# Designing a minibinder around a tryptophan in a loop

A tryptophan sits in a loop of the target, the reductase component of 4-hydroxyphenylacetate 3-monooxygenase from Endozoicomonadaceae. Around it lie short strands, a proline, several charged side chains and a second loop. Our binder is a helical minibinder of 70 residues. All structures and outcomes here are computed, not measured in the lab.

Target sequence: MSESVKMIADQQPQLADQFRQAMRELAAAVHVITTGDVNQRSGLTATAVCSLSMEPASILVCVNKSASAMPLLEKSGQFCVNILGQQQSSVADVFAGRTGCEAHERFEEAGSWTPAWDGVEMLDGALANVVCDLTSAVESGTHVICIGQVKEVRLASGSAPLIYSRQGYDTLLSTAQTSAAV

Starting binder: MLSEEDEKKLDHFVRASDYIFKLAKENGLLSFENAQKFKAAFIEKYGVKSDDLIEAINEAFVEVYEEVKQ

Co-folded model of the target and the binder:
Amino acid sequence: MSESVKMIADQQPQLADQFRQAMRELAAAVHVITTGDVNQRSGLTATAVCSLSMEPASILVCVNKSASAMPLLEKSGQFCVNILGQQQSSVADVFAGRTGCEAHERFEEAGSWTPAWDGVEMLDGALANVVCDLTSAVESGTHVICIGQVKEVRLASGSAPLIYSRQGYDTLLSTAQTSAAV
Amino acid sequence: MLSEEDEKKLDHFVRASDYIFKLAKENGLLSFENAQKFKAAFIEKYGVKSDDLIEAINEAFVEVYEEVKQ
């Protein structure tokens, strides 16, 4: 039996590892997704966010089915995308579950919060807060694609965005610095 | 005196009105009339019917409006 045939037979575990390694190279802006209403609040850190449509204004977020915030997101039917600035990595860590607090304690542990009209929390000092009605939730593998129609936006003058790349936080360099580095 | 549910509605009113009144002031739109329209919209949206909660909201409204107006 040739070694080549044996390597081919073992490809499935290698593909998953290679995919994970490839995704570490995908730099992404860091967000906190908040959800709930006047009665309850929850949230999670996420990077799988993109603009979807301008008419109507829409955004999507991919959320792990097992995220503690997922039940409330479905129940409340609304969420806010909070686009983090470079100085807000501690908020990102708390809402990623890295600090060990319970999910319901996260809002007290980090950040300052202003409620939107419909009760979902907006992170103060974020570059933007995009409040959405959940209009569609599509399961795919381990995740749900949550589509939101935008209903309220708050913008702030802020620092550079918080970026997640290669398992760490980073930020954007100025165009002049980036050009000089090449 | 207020139920847990009503306490959450009051807290939401205080925090939301503080934000909205400050935003209105920054844009030259804050007036007692506009602030009262916000309070009325809140009462309608959240189905506020308890006399105790209405009284608490009215008291909070005056405090927030006067603080922001300064």

The binder's first helix presents K8, H12, R15 and Y19. Its second brings F38, A41, F42 and K45 against that tryptophan, the target's W117, with binder Y46 alongside. Substitutions always refer to the binder, and each variant is made from the running best, initially the starting design.

## The strand at W113 and the loop at W117

R15T greatly reduces predicted engagement with the target. The binder's R15 hydrogen-bonds to the backbone of target W113, rests against P115 and forms a salt bridge with E121, despite the target's positive R41 nearby. With threonine, the binder cannot be placed reliably. A short, neutral side chain probably cannot span these partners.

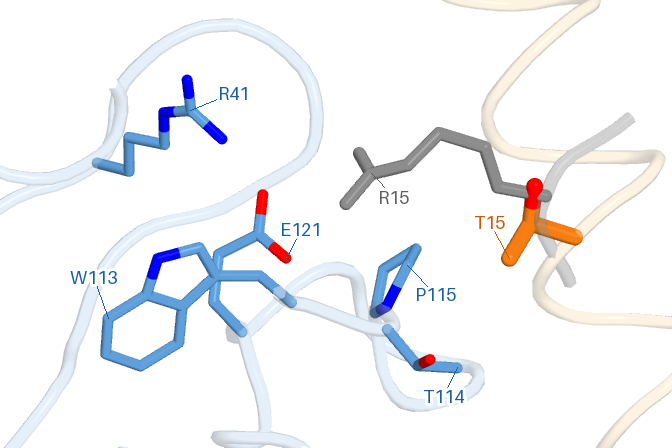
R15T beside target R41, W113, T114, P115 and E121, with the old side chain gray, the new one orange and target residues blue. Here and below, any dashes link polar atoms that lie close in one sampled model; the text goes by what most predictions agree on, which may be fewer bonds.

R15K+A41L is predicted to bind far worse than the running best. Lysine keeps the charge but lacks arginine's flat, hydrogen-bonding guanidinium group, while leucine adds bulk where the binder's A41 meets target W117. No dependable complex emerges, and the two effects cannot be separated here.

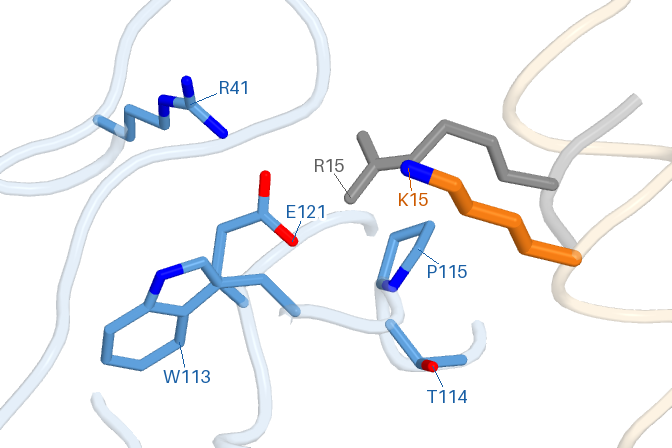
R15K with target R41, W113, T114, P115 and E121.

For R15N, the predicted change in binding is a large decrease. Asparagine can donate hydrogen bonds, but it is short and cannot form a salt bridge with target E121. The binder's placement is again uncertain, suggesting that polarity alone is not enough.

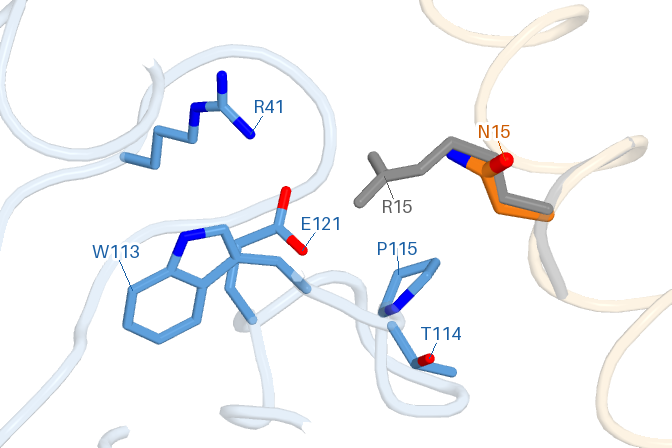
R15N laid onto the earlier pose, with target R41, W113, T114, P115 and E121.

Y46R sharply weakens modelled engagement. The binder's Y46 lies against target V38 and hydrogen-bonds to the backbone of W117, whereas the arginine variant finds no convincing position. A flexible, charged chain is presumably a poor replacement for a rigid ring that both covers a valine and positions a hydroxyl.

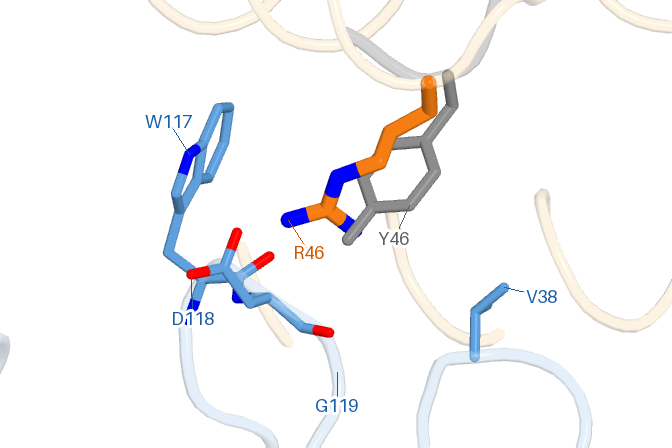
Y46R laid onto the earlier pose, with target V38, W117, D118 and G119.

H12V+R15W is expected to bind much less well. The binder's H12 fits against target V38 and P115 and hydrogen-bonds to the W117 backbone. Valine's side chain cannot make that bond, and tryptophan removes the charge facing target E121. Either could account for the unresolved placement.

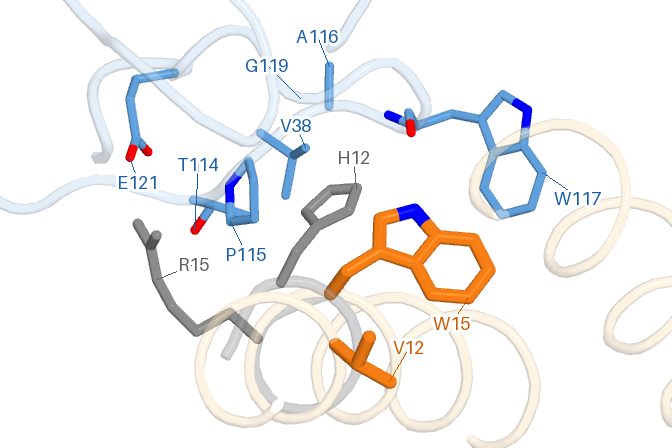
H12V+R15W laid onto the earlier pose, with target V38, P115, A116, W117 and E121 among the residues shown.

R15F+Y46S brings a steep drop in predicted binding. Phenylalanine gives up the polar links to target W113 and E121, and serine keeps a hydroxyl without the ring that carries it toward W117. There is no trustworthy pose to help apportion the loss. The starting design remains the running best.

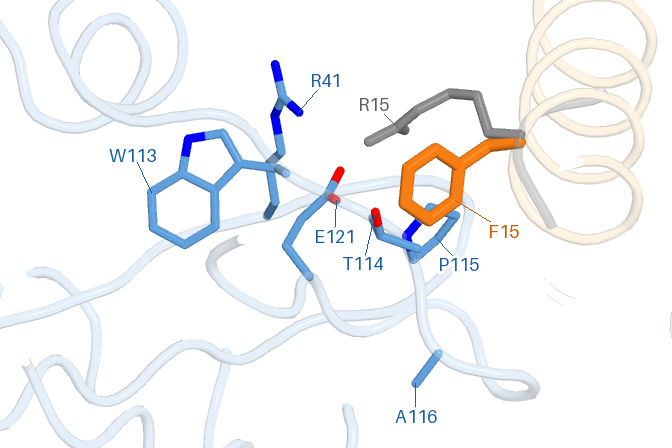
R15F laid onto the earlier pose, with target R41, W113, P115 and E121 among the residues shown.

## The surface around V38 and P115

K9L improves predicted engagement. The binder's K9 only grazes target V38, while leucine settles against it. A branched hydrocarbon is a natural neighbor for valine, which may explain the gain. This variant becomes the running best.

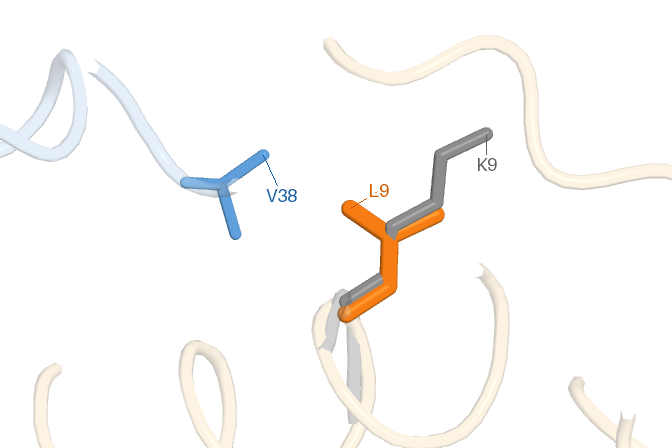
K9L next to target V38.

A16F is predicted to bind better than the running best. The binder's alanine hardly reaches target P115, but phenylalanine extends across P115, A116 and W117. The ring appears to fill unused space over a largely nonpolar stretch, and it is carried forward with L9.

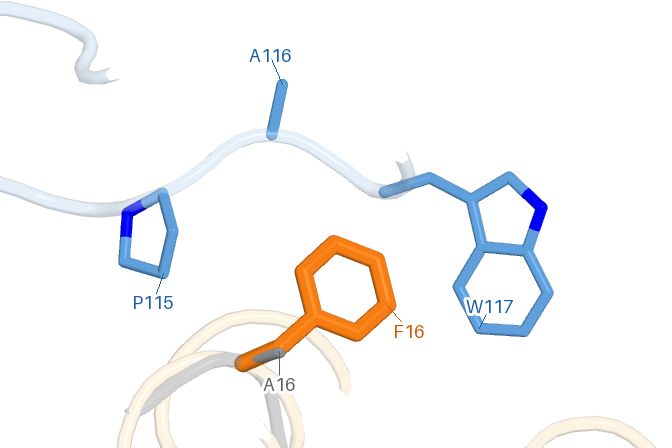
A16F with target P115, A116 and W117.

For Y46L, computed binding falls a long way. Leucine keeps no consistent contact with the target, so both the V38 contact and the hydrogen bond to the W117 backbone disappear. The binder's K45 also loses its packing against target D118. Hydrophobicity alone seems insufficient at a position where tyrosine supplies reach, a ring and a hydroxyl.

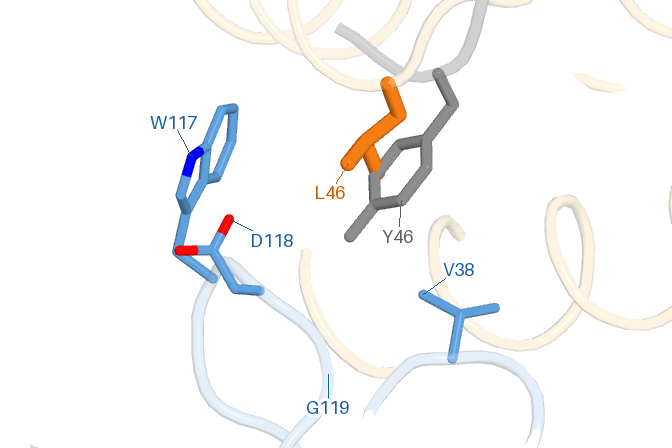
Y46L with target V38, W117, D118 and G119.

R15K, now on its own, reduces modelled engagement, though less drastically than the earlier changes here. Lysine still touches target P115 but makes neither the W113 hydrogen bond nor the E121 salt bridge. The binder's F16 loses contact with target P115, and its H12 shifts its hydrogen bond from the target's W117 backbone to that of A116. Arginine's length and geometry seem to matter beyond its charge.

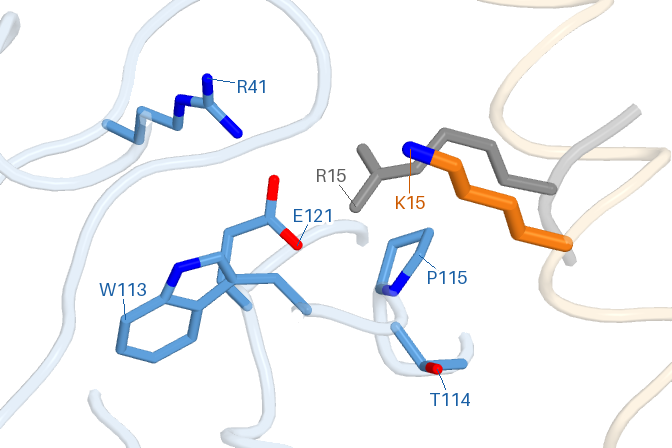
R15K with target R41, W113, T114, P115 and E121.

## From N39 across to R154

K8A+F42Y is predicted to bind better. Alanine gives up lysine's hydrogen bond to the backbone of target N39 and only brushes V38 and N39. Tyrosine lies against target W117, as phenylalanine did. The binder's H12 switches from the target's W117 backbone to A116, but that also happened with R15K, so the switch alone is no sign of improvement.

These contacts do not explain the gain, and neither substitution can take sole credit. Both join L9 and F16 in the running best.

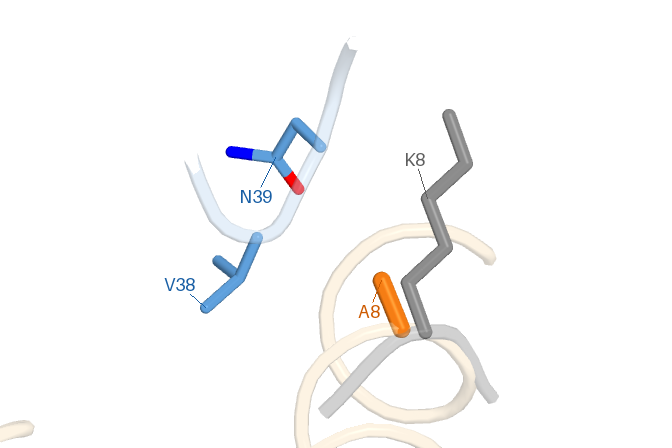
K8A with target V38 and N39.

Y19E causes a large decrease in predicted binding. The binder's Y19 spreads over target T114, M122 and R154, and with glutamate the complex no longer takes a dependable shape. An acid might seem a good partner for R154, but it removes a broad ring and brings negative charge toward the target's E152. The lost packing is a plausible cause.

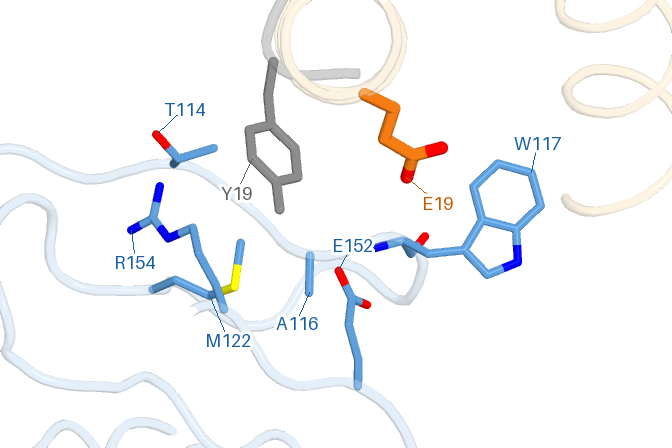
Y19E laid onto the earlier pose, with target T114, M122, E152 and R154 among the residues shown.

## The W117 ring and the backbone beside it

Y42R leaves predicted engagement far below the running best. Arginine still lies against target W117 and even adds a hydrogen bond to its backbone. However, the binder's F38 loses contact with that tryptophan, and binder H12 loses its bond to target A116. The new bond apparently cannot make up for the disturbance around it.

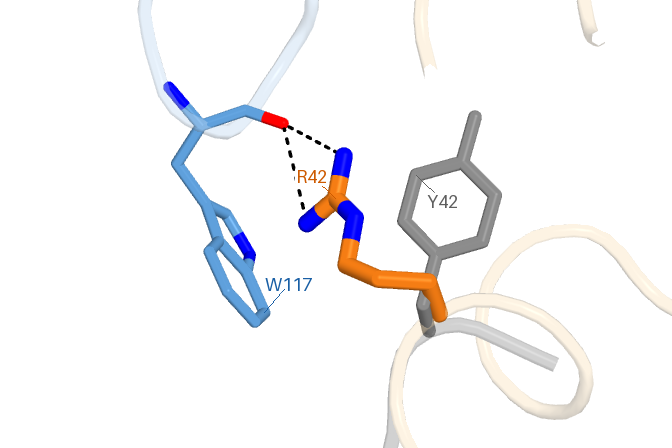
Y42R against target W117.

H12A is expected to bind far worse. Alanine retains the contact with target V38 but loses P115 and the hydrogen bond to the A116 backbone. The binder's L9, whose contact with target V38 had faded, meets it again without rescuing the variant. Histidine's value probably lies in filling this space while also bonding to the backbone.

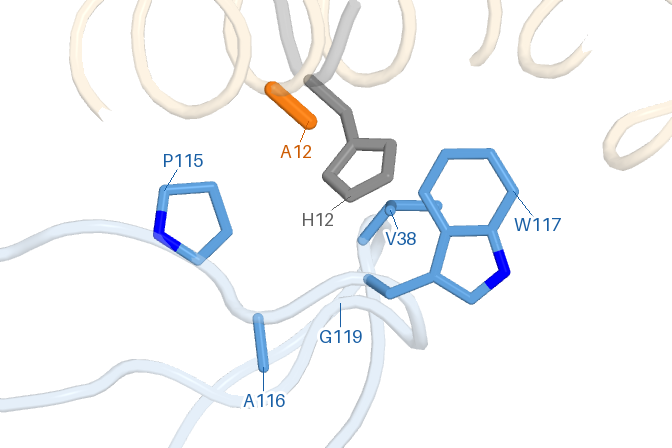
H12A with target V38, P115, A116, W117 and G119.

A8S+H12Y markedly lowers computed binding. Serine, like alanine, only skims target V38 and N39. Tyrosine touches target V38, P115 and G119 and hydrogen-bonds to the backbones of A116, W117 and G119, yet the binder's Y42 loses its contact with W117. The larger ring may displace its neighbors, although serine's role is not isolated. More contacts at one position need not make a better interface.

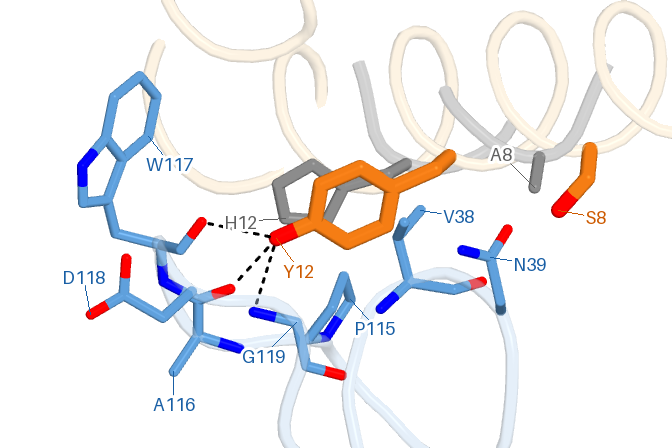
A8S+H12Y with target V38, N39, P115, A116, W117, D118 and G119.

H12Y+R15N greatly reduces predicted engagement. Tyrosine enlarges the ring facing target V38 and P115, while asparagine gives up the long, charged link to E121. The binder has no reliable placement. Since R15N alone did the same in the starting design, this says little about the tyrosine.

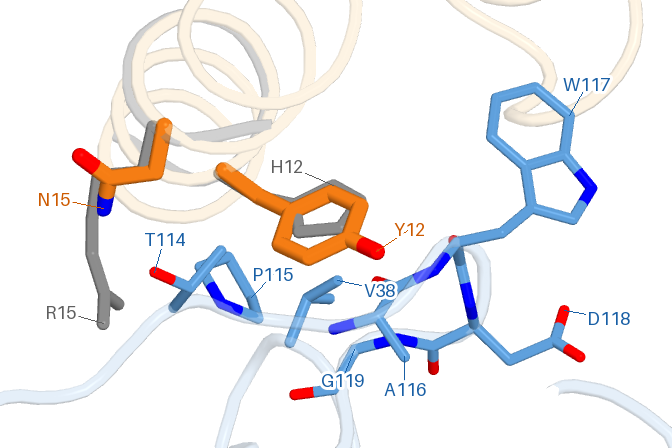
H12Y+R15N laid onto the earlier pose, with target V38, P115, A116, W117 and G119 among the residues shown.

## Neighbors of V38 and W117

L9K is predicted to bind far worse than the running best. It restores the starting lysine, and the complex can no longer be modelled with confidence. The direction agrees with the earlier preference for leucine beside target V38. Yet the binder's L9 makes only glancing contact there in the running best, so the contacts do not explain the size of the loss.

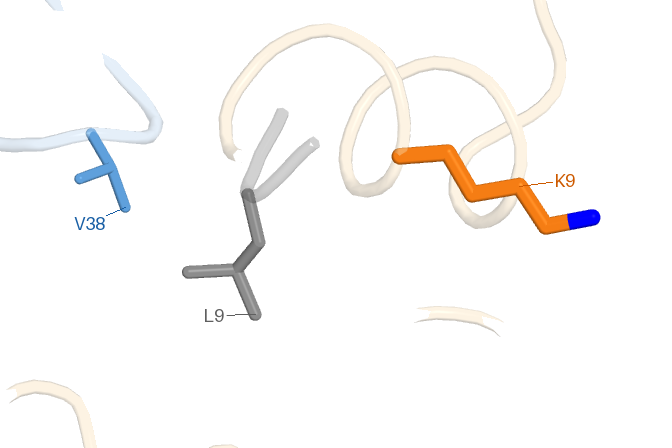
L9K laid onto the earlier pose, next to target V38.

For Y42I, predicted binding drops sharply. Isoleucine still touches target W117, while the binder's H12 moves its hydrogen bond from the target's A116 backbone back to W117. The contacts alone say little about so large a loss. Together with Y42R, the result suggests that an aromatic ring suits this spot better than other side chains able to reach the tryptophan.

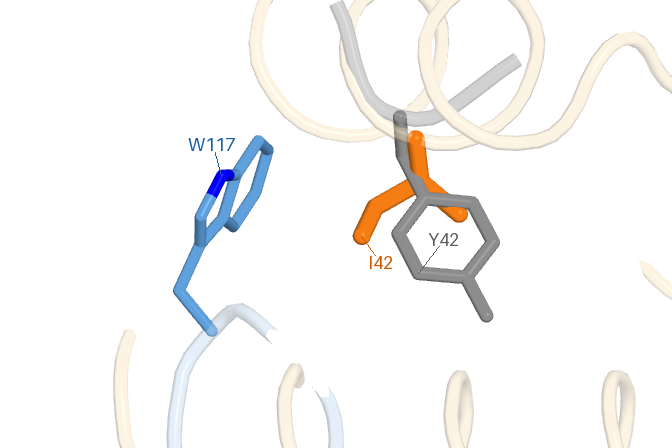
Y42I against target W117.

## The whole interface

The best design overall carries K8A+K9L+A16F+F42Y. It is predicted to bind far better than the starting design, and its interface is modelled with confidence.

Final binder: MLSEEDEALLDHFVRFSDYIFKLAKENGLLSFENAQKFKAAYIEKYGVKSDDLIEAINEAFVEVYEEVKQ

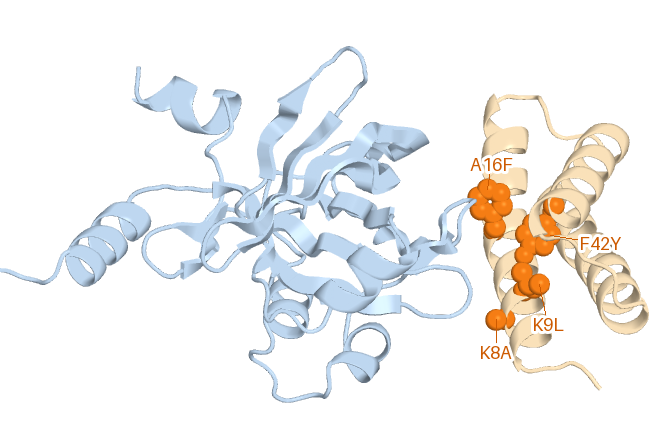
The final complex, with the target pale blue, the binder pale orange and the side chains that differ from the start as orange spheres.

The predictions favor surrounding the target's W117 with aromatic rings. The binder's F16, F38 and Y42 all meet it, and F16 also covers target P115 and A116. Binder K45 lies along the tryptophan and forms a salt bridge with target D118, though neither it nor binder F38 was varied.

Around that core, they favor side chains that combine packing with a well-placed polar group. Binder position 15 prefers arginine, which links the target's W113 backbone and E121. Position 12 suits histidine, which touches target V38 and P115 while bonding to the adjacent backbone. Position 46 prefers tyrosine, spanning target V38 and the W117 backbone. Toward the edges, the predictions favor tyrosine at binder position 19, over target T114, M122 and R154, and leucine at position 9, near target V38. Alanine at binder position 8 is supported only together with Y42.

The changes to avoid, by these predictions, are replacing the binder's R15, even with lysine, shrinking H12 to alanine, putting lysine at position 9, and trading the rings at 19, 42 or 46 for charged or aliphatic side chains. Be wary, too, of a new hydrogen bond that comes at the expense of packing around the target's W117.